A minibinder against a bacterial DUF3788 family protein

The target was a bacterial protein of the DUF3788 family: MEKPCLNDKNEYPNDEVLSRYLGKVKKTWDSFIDFINESYPSFFGEWRYYKDGMSWLYKLTKKKKTISWISIYHNKFKTTFYFPDKAEGLITASKLKKEYIDQFIHGKRYGKIRGITVEIKKPADLNATKTLIEIKEQVK

The starting design was an 86-residue minibinder: SNMSYLEQYMLINELLDEVKSMSEHATPESIAKYRSYAAQFEAVVAGDNSPAESRRRRARIIRQLMDLLVQLDREDAEYRRRHGLN

Predicted structure:
Amino acid sequence: MEKPCLNDKNEYPNDEVLSRYLGKVKKTWDSFIDFINESYPSFFGEWRYYKDGMSWLYKLTKKKKTISWISIYHNKFKTTFYFPDKAEGLITASKLKKEYIDQFIHGKRYGKIRGITVEIKKPADLNATKTLIEIKEQVK
Amino acid sequence: SNMSYLEQYMLINELLDEVKSMSEHATPESIAKYRSYAAQFEAVVAGDNSPAESRRRRARIIRQLMDLLVQLDREDAEYRRRHGLN
């Protein structure tokens, strides 16, 4: 299994660090952050180091509710969302590519929730993440 | 198949959020369970356990939270029944 690459507790993921690992994808990361700041000013993003995982993760929240988890890899990042079963109608009726709808439909349930992960390697990949944020905002 | 430790972290946080969202009509017992499982998670995060032990503890917390969600669903349904709600 591929592991996230921000593995040093003492190396906070500033722009220099993110550029080193994301390479050309750094521009897409910046576009994503700009989009969040512009379209969702109530969202709060923070980097946290998870000792057991030996990795920094970016946690995106609104108030105390988790919106998404972002993990950094070499030349890509991944955005992960969890949705309750009641979100299924919104997910299946959305403009998401079939592969992400199928991820949810066939996903393992933990209680009443299932995850969807989007791999971001180029700007167009963000369209799915943006749609998932819209759905997350609609689910109560 | 086994979840990665980061997937376990993400999942536990999401399950805690879901438990909190379902806690409006929770019994004192269920509230105590929520607090206990949240505290156990924080202890795993802060602790010096081996990776294998931490994985086992996170897996146990996941199972406990899943069970608590079932209990909270029952408690919410009982509240609705007693108050004539849909």
């Amino acid at each position: 299994m591929e592991k996230p690459c921000l593995n040093d507790k003492n190396e906070y993921p500033n722009d220099e660090v993110l550029s080193r690992y994301l390479g050309k994808v750094k521009k897409t990361w910046d576009s994503f952050i700009d989009f969040i700041n512009e379209s969702y000013p109530s969202f709060f993003g923070e980097w946290r180091y998870y000792k057991d995982g030996m990795s920094w993760l970016y946690k995106l929240t609104k108030k105390k509710k988790t919106i998404s988890w972002i993990s950094i890899y070499h030349n890509k990042f991944k955005t992960t969302f969890y949705f309750p079963d009641k979100a299924e109608g919104l997910i299946t009726a959305s403009k998401l590519k079939k592969e992400y709808i199928d991820q949810f439909i066939h996903g393992k349930r933990y209680g009443k929730i299932r995850g969807i992960t989007v791999e971001i390697k180029k700007p167009a990949d963000l369209n799915a993440t943006k749609t998932l944020i819209e759905i997350k905002e609609q689910v109560k | 198949s086994n979840m990665s430790y980061l997937e376990q972290y993400m999942l536990i946080n999401e399950l805690l959020d879901e438990v909190k969202s379902m806690s409006e009509h929770a019994t004192p017992e269920s509230i105590a369970k929520y607090r206990s499982y949240a505290a156990q998670f924080e202890a795993v995060v802060a602790g010096d356990n081996s990776p294998a032990e931490s994985r086992r503890r996170r897996a146990r917390i996941i199972r406990q939270l899943m069970d608590l969600l079932v209990q909270l669903d029952r408690e919410d349904a009982e509240y609705r029944r007693r108050h004539g709600l849909n």

All structures and changes in binding described here were computed, not measured.

The binder's first helix lay across the target's strands, with L6 against target L57, M10 against target W69 and T80, and D17 hydrogen-bonded to target T66. On its third helix, M66 rested on the target loop at Y110 and G111, while R58 and D73 formed salt bridges with target D52 and K112, respectively. Each mutant was compared with the best design so far, called the parent sequence.

1. The predicted effect of Y to I at position 5 was strongly favorable. Both side chains, on the first helix, packed against target D52 and G53, but the second helix now added a salt bridge from E42 to target R48 and packing from V45 to target Y50. Removing the bulky ring may have let the binder settle more closely. The mutation was kept.

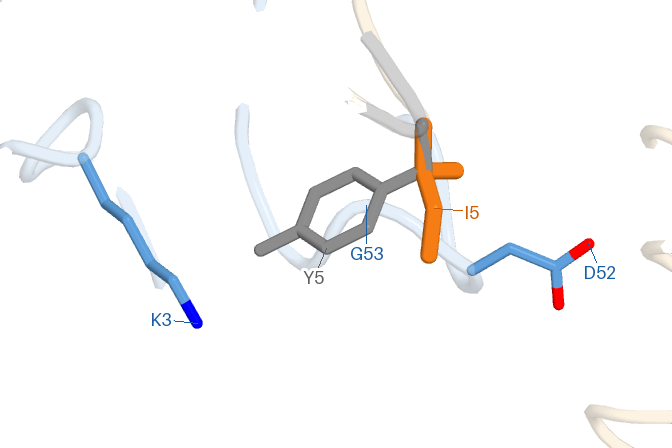
Y to I at position 5, with the old side chain gray, the new one orange, and target K3, D52 and G53 blue. Each close-up shows one of several predicted models, with close polar atoms joined by dashes; the description keeps to bonds found in a majority of the models.

2. When V to L at position 45 was introduced, predicted binding held steady. Leucine met the ring of target Y50 as valine had, and its extra carbon brought no evident benefit. Valine stayed.

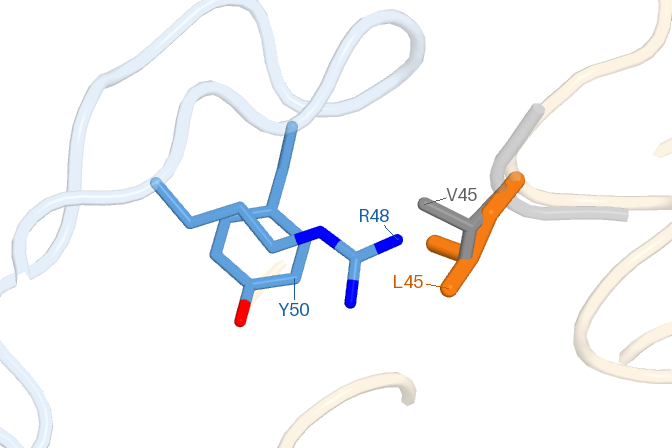
V to L at position 45, beside target R48 and Y50.

3. The mutant with D to E at position 17 was predicted to bind more readily than the parent sequence. Glutamate preserved the hydrogen bonds to the backbone and side chain of target T66 and also packed against target K65, a contact its extra methylene probably brought within reach. The mutation was carried forward.

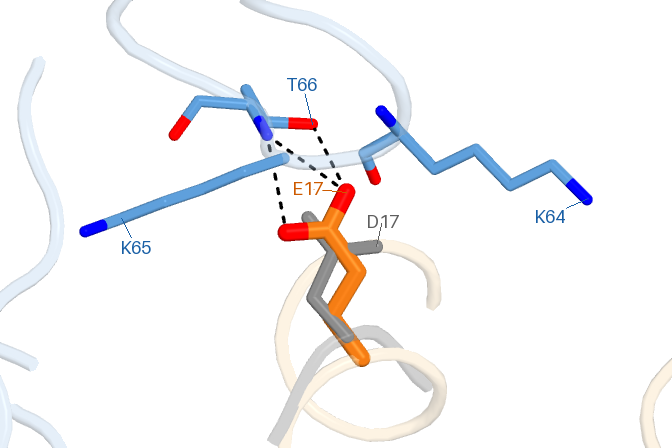
D to E at position 17, beside target K64, K65 and T66.

4. For M to A at position 66, the prediction was a large loss of affinity. Methionine had lain against target Y110, and alanine was presumably too short to cover that ring. The mutant could not be placed reliably on the target, so its contacts were unknown. Methionine was retained.

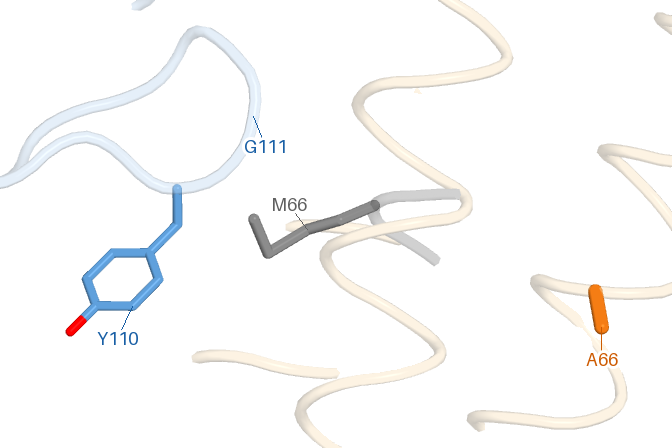
M to A at position 66, overlaid on the parent's pose near target Y110 and G111.

5. On evaluation, E to W at position 42 hurt predicted binding. The neutral indole could not replace the salt bridge to target R48 and only grazed that residue. Nearby, V45 lost contact with target Y50, suggesting a looser second helix. The mutant was set aside.

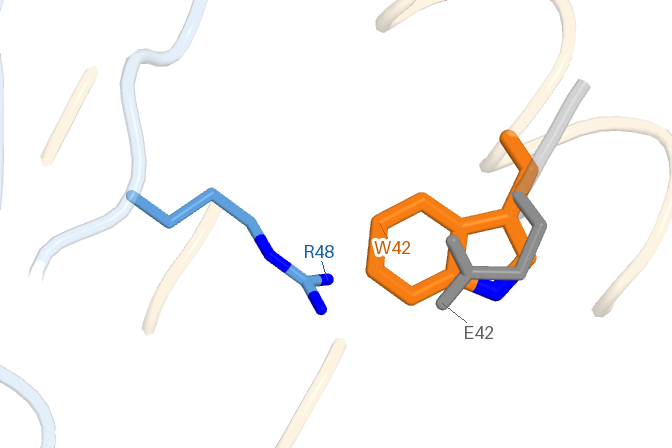
E to W at position 42, beside target R48.

6. The computed effect of E to M at position 18 was essentially null. Glutamate, on the first helix, had only brushed target Y110, K112 and I113. Methionine packed against target I113, but this peripheral contact apparently counted for little, and the parent sequence stood.

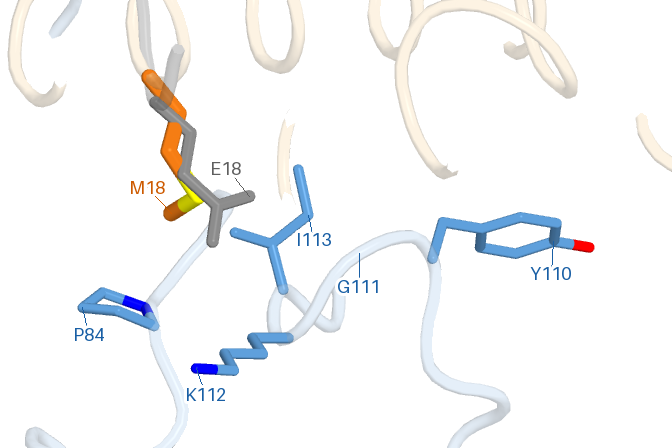
E to M at position 18, near target Y110, K112 and I113.

7. With E to A at position 14 in the parent sequence, modelled binding stayed about level. Glutamate, in the first helix, had hydrogen-bonded to target W69 and packed against T66 and Y82; alanine reached only Y82. Binder M10 and L11 also came against that tyrosine, perhaps compensating. The mutation was not adopted.

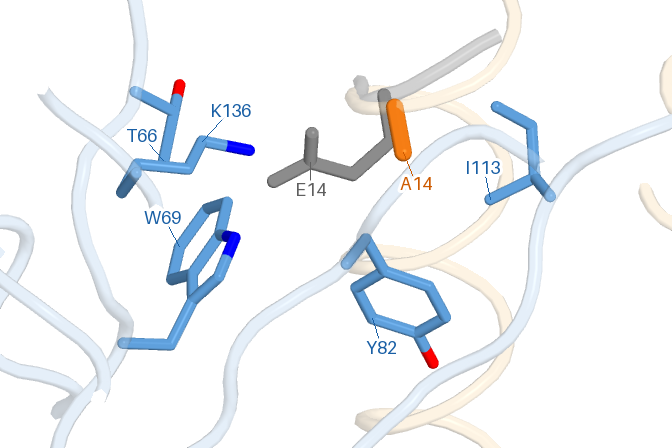
E to A at position 14, near target T66, W69 and Y82.

8. The mutant bearing E to W at position 14 was expected to bind less readily than the parent sequence. Tryptophan touched target T66, W69, F81 and Y82, but binder N13 lost its hydrogen bonds to target K59 and T66. Since alanine had been tolerated, crowding was a likelier cause than the missing carboxylate. Glutamate remained.

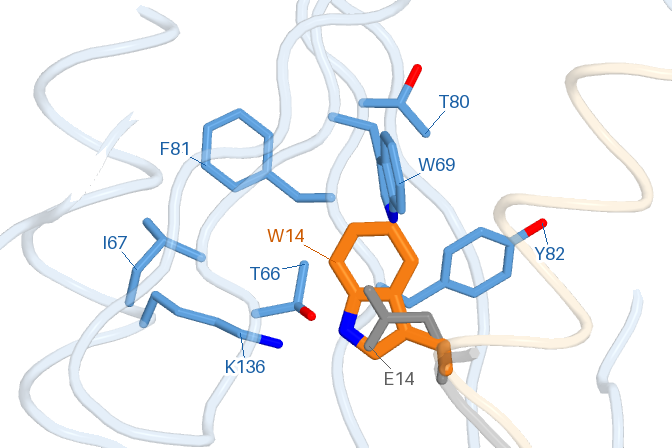
E to W at position 14, near target T66, W69, F81 and Y82.

9. For S to E at position 1 together with E to M at position 17, a large loss of affinity was predicted. Either terminal residue merely skimmed target K108 and Y110. Methionine lay along target K64 and K65 without hydrogen-bonding to T66, and binder N13 lost its bonds to target K59 and T66. These losses pointed to position 17, although the mutations were not tested separately. Neither was kept.

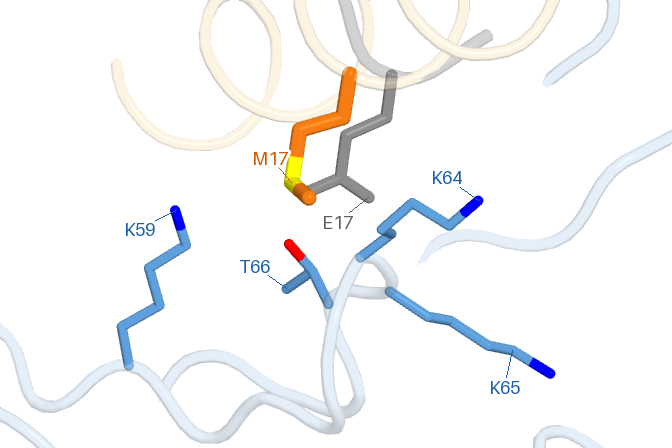
E to M at position 17, near target K59, K64, K65 and T66.

10. Binding was modelled for L to F at position 15, which weakened it. Like leucine, the ring reached from the first helix to target Y110 and I113, but L11 lost touch with target I113, and E14 with target T66. The larger, flatter side chain may have displaced its neighbors. Leucine stayed.

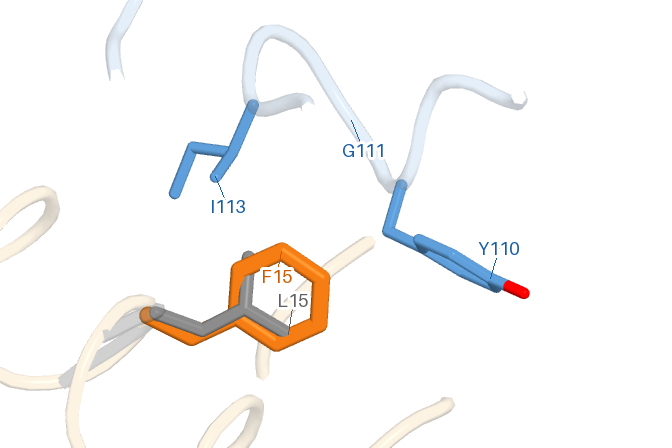
L to F at position 15, beside target Y110, G111 and I113.

11. The joint effect of E to Y at position 17 and R to N at position 58 was predicted to be unfavorable. Tyrosine leaned on target K64 and K65 but gave up the hydrogen bonds to T66. Asparagine, short and neutral, lost the salt bridge to target D52, and the bridge from E42 to target R48 also disappeared. Either mutation could have been responsible, and both were dropped.

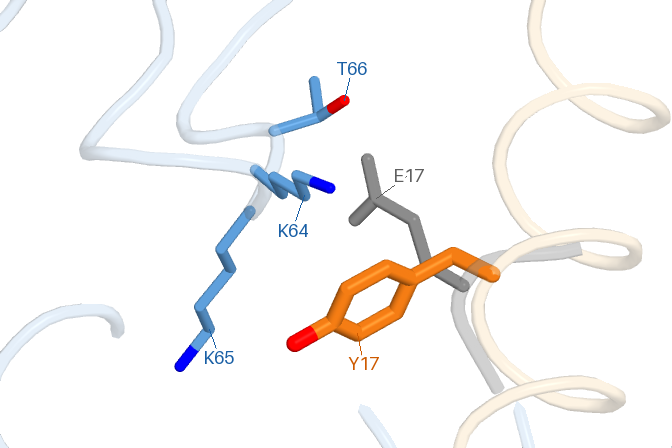
E to Y at position 17, beside target K64, K65 and T66.

12. When L to W at position 6 and M to W at position 10 were introduced together, predicted binding declined sharply. Both rings kept most of the earlier packing, including that on target L57, and touched additional residues. However, E42, V45 and S54 lost their respective contacts with target R48, Y50 and D52. One or both indoles may have propped the binder away from that patch. The parent sequence was retained.

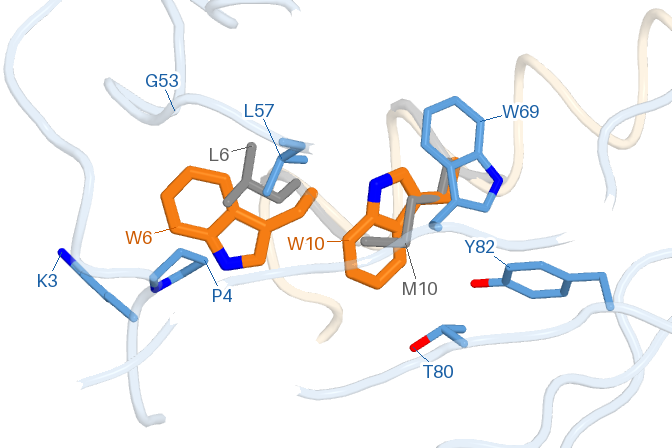
L to W at position 6 and M to W at position 10, near target P4, L57, W69 and Y82.

13. The mutant with I to N at position 5 was predicted to bind about as readily as the parent sequence. Asparagine gave up packing on target G53 and hydrogen-bonded to the backbone of target D52, while binder Y9 lost its hold on that aspartate. With tyrosine faring poorly here, modest size seemed to matter more than hydrophobicity. Isoleucine stayed.

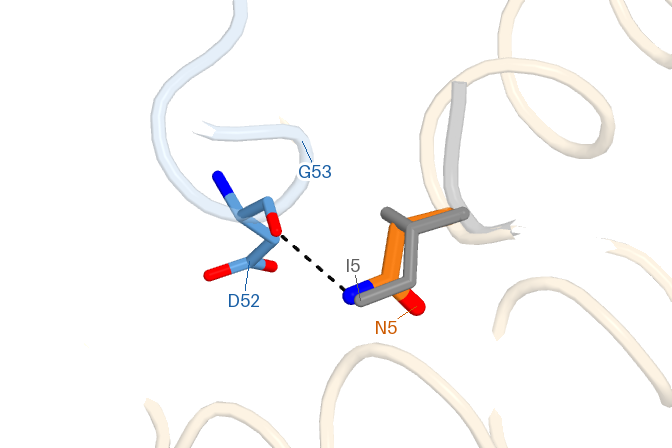
I to N at position 5, beside target D52 and G53.

14. For N to S at position 2, no appreciable change in affinity was predicted. Both small polar residues, in the binder's opening loop, made only glancing contact with target M1, so little seemed at stake. The mutation was not kept.

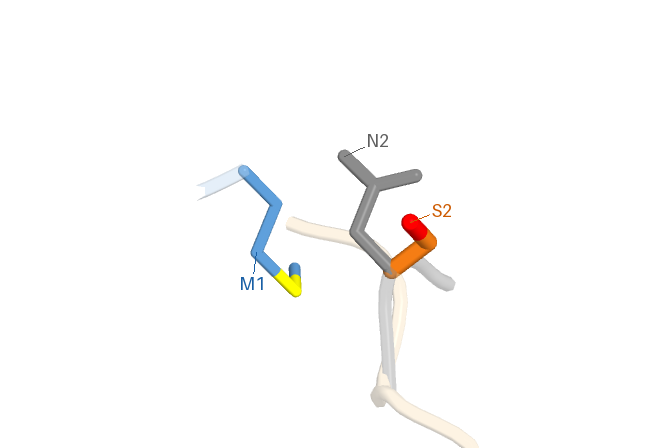
N to S at position 2, near target M1.

15. On evaluation, L to M at position 11 neither helped nor hurt predicted binding. Methionine preserved this first-helix position's packing on target Y110 and I113 and added Y82. The site appeared to accept either of these similarly sized hydrophobic residues, and leucine remained.

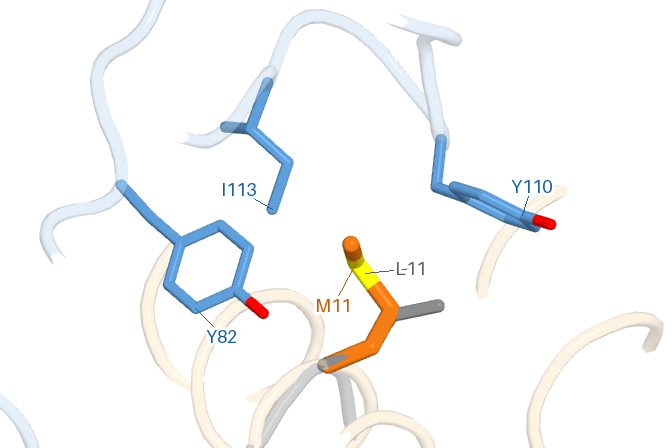
L to M at position 11, beside target Y82, Y110 and I113.

16. The combined effect of Y to I at position 9 and N to D at position 13, both on the first helix, was predicted to be favorable. Isoleucine kept contact with target Y50 but released D52. Aspartate stayed against target W69 and traded hydrogen bonds to K59 and T66 for a salt bridge with K59. Binder V45 also gained main-chain hydrogen bonds to target K51 and D52. Charge pairing, a closer approach of the second helix, or both may have contributed. Both mutations were kept.

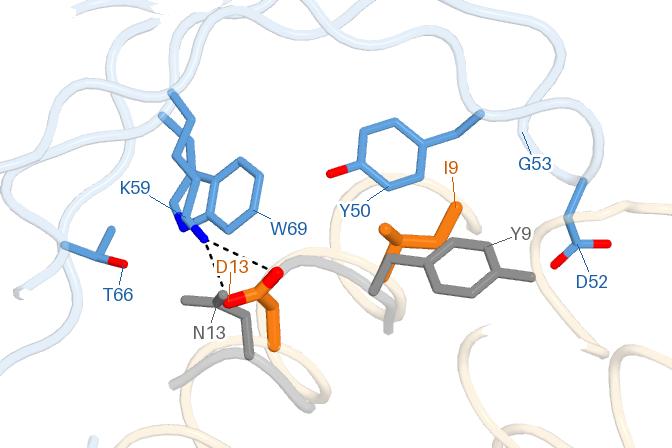
Y to I at position 9 and N to D at position 13, near target Y50, D52, K59 and W69.

The best design was mutant 16, which differed from the start by I5, I9, D13 and E17 and was predicted to bind far better: SNMSILEQIMLIDELLEEVKSMSEHATPESIAKYRSYAAQFEAVVAGDNSPAESRRRRARIIRQLMDLLVQLDREDAEYRRRHGLN

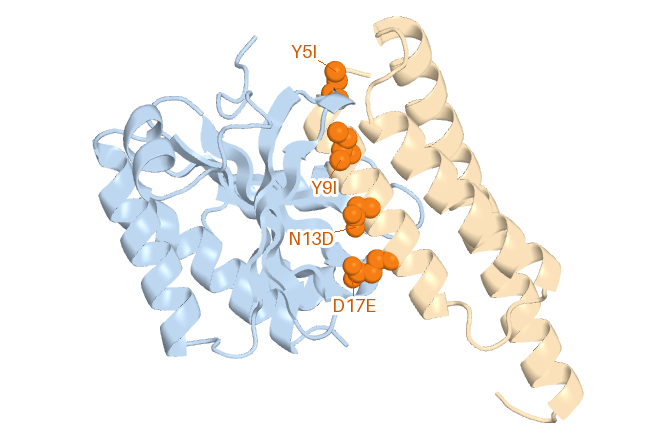
The final complex, with the target pale blue, the binder pale orange, and side chains that differ from the start as orange spheres.

The predictions favored a first helix that met the target with medium-sized hydrophobic side chains at positions 6, 9, 10, 11 and 15, and a compact residue, isoleucine or asparagine, at position 5. Around these, they favored acidic groups with defined partners: E17 for target T66 and K65, E42 for target R48, and D13, tested only alongside I9, for target K59. On the third helix, they favored methionine's long nonpolar chain at position 66, against target Y110. They disfavored shortening that methionine, placing aromatic rings at positions 5, 14, 15 or 42, and pairing tryptophans at 6 and 10, as well as both double mutants that removed the carboxylate at 17.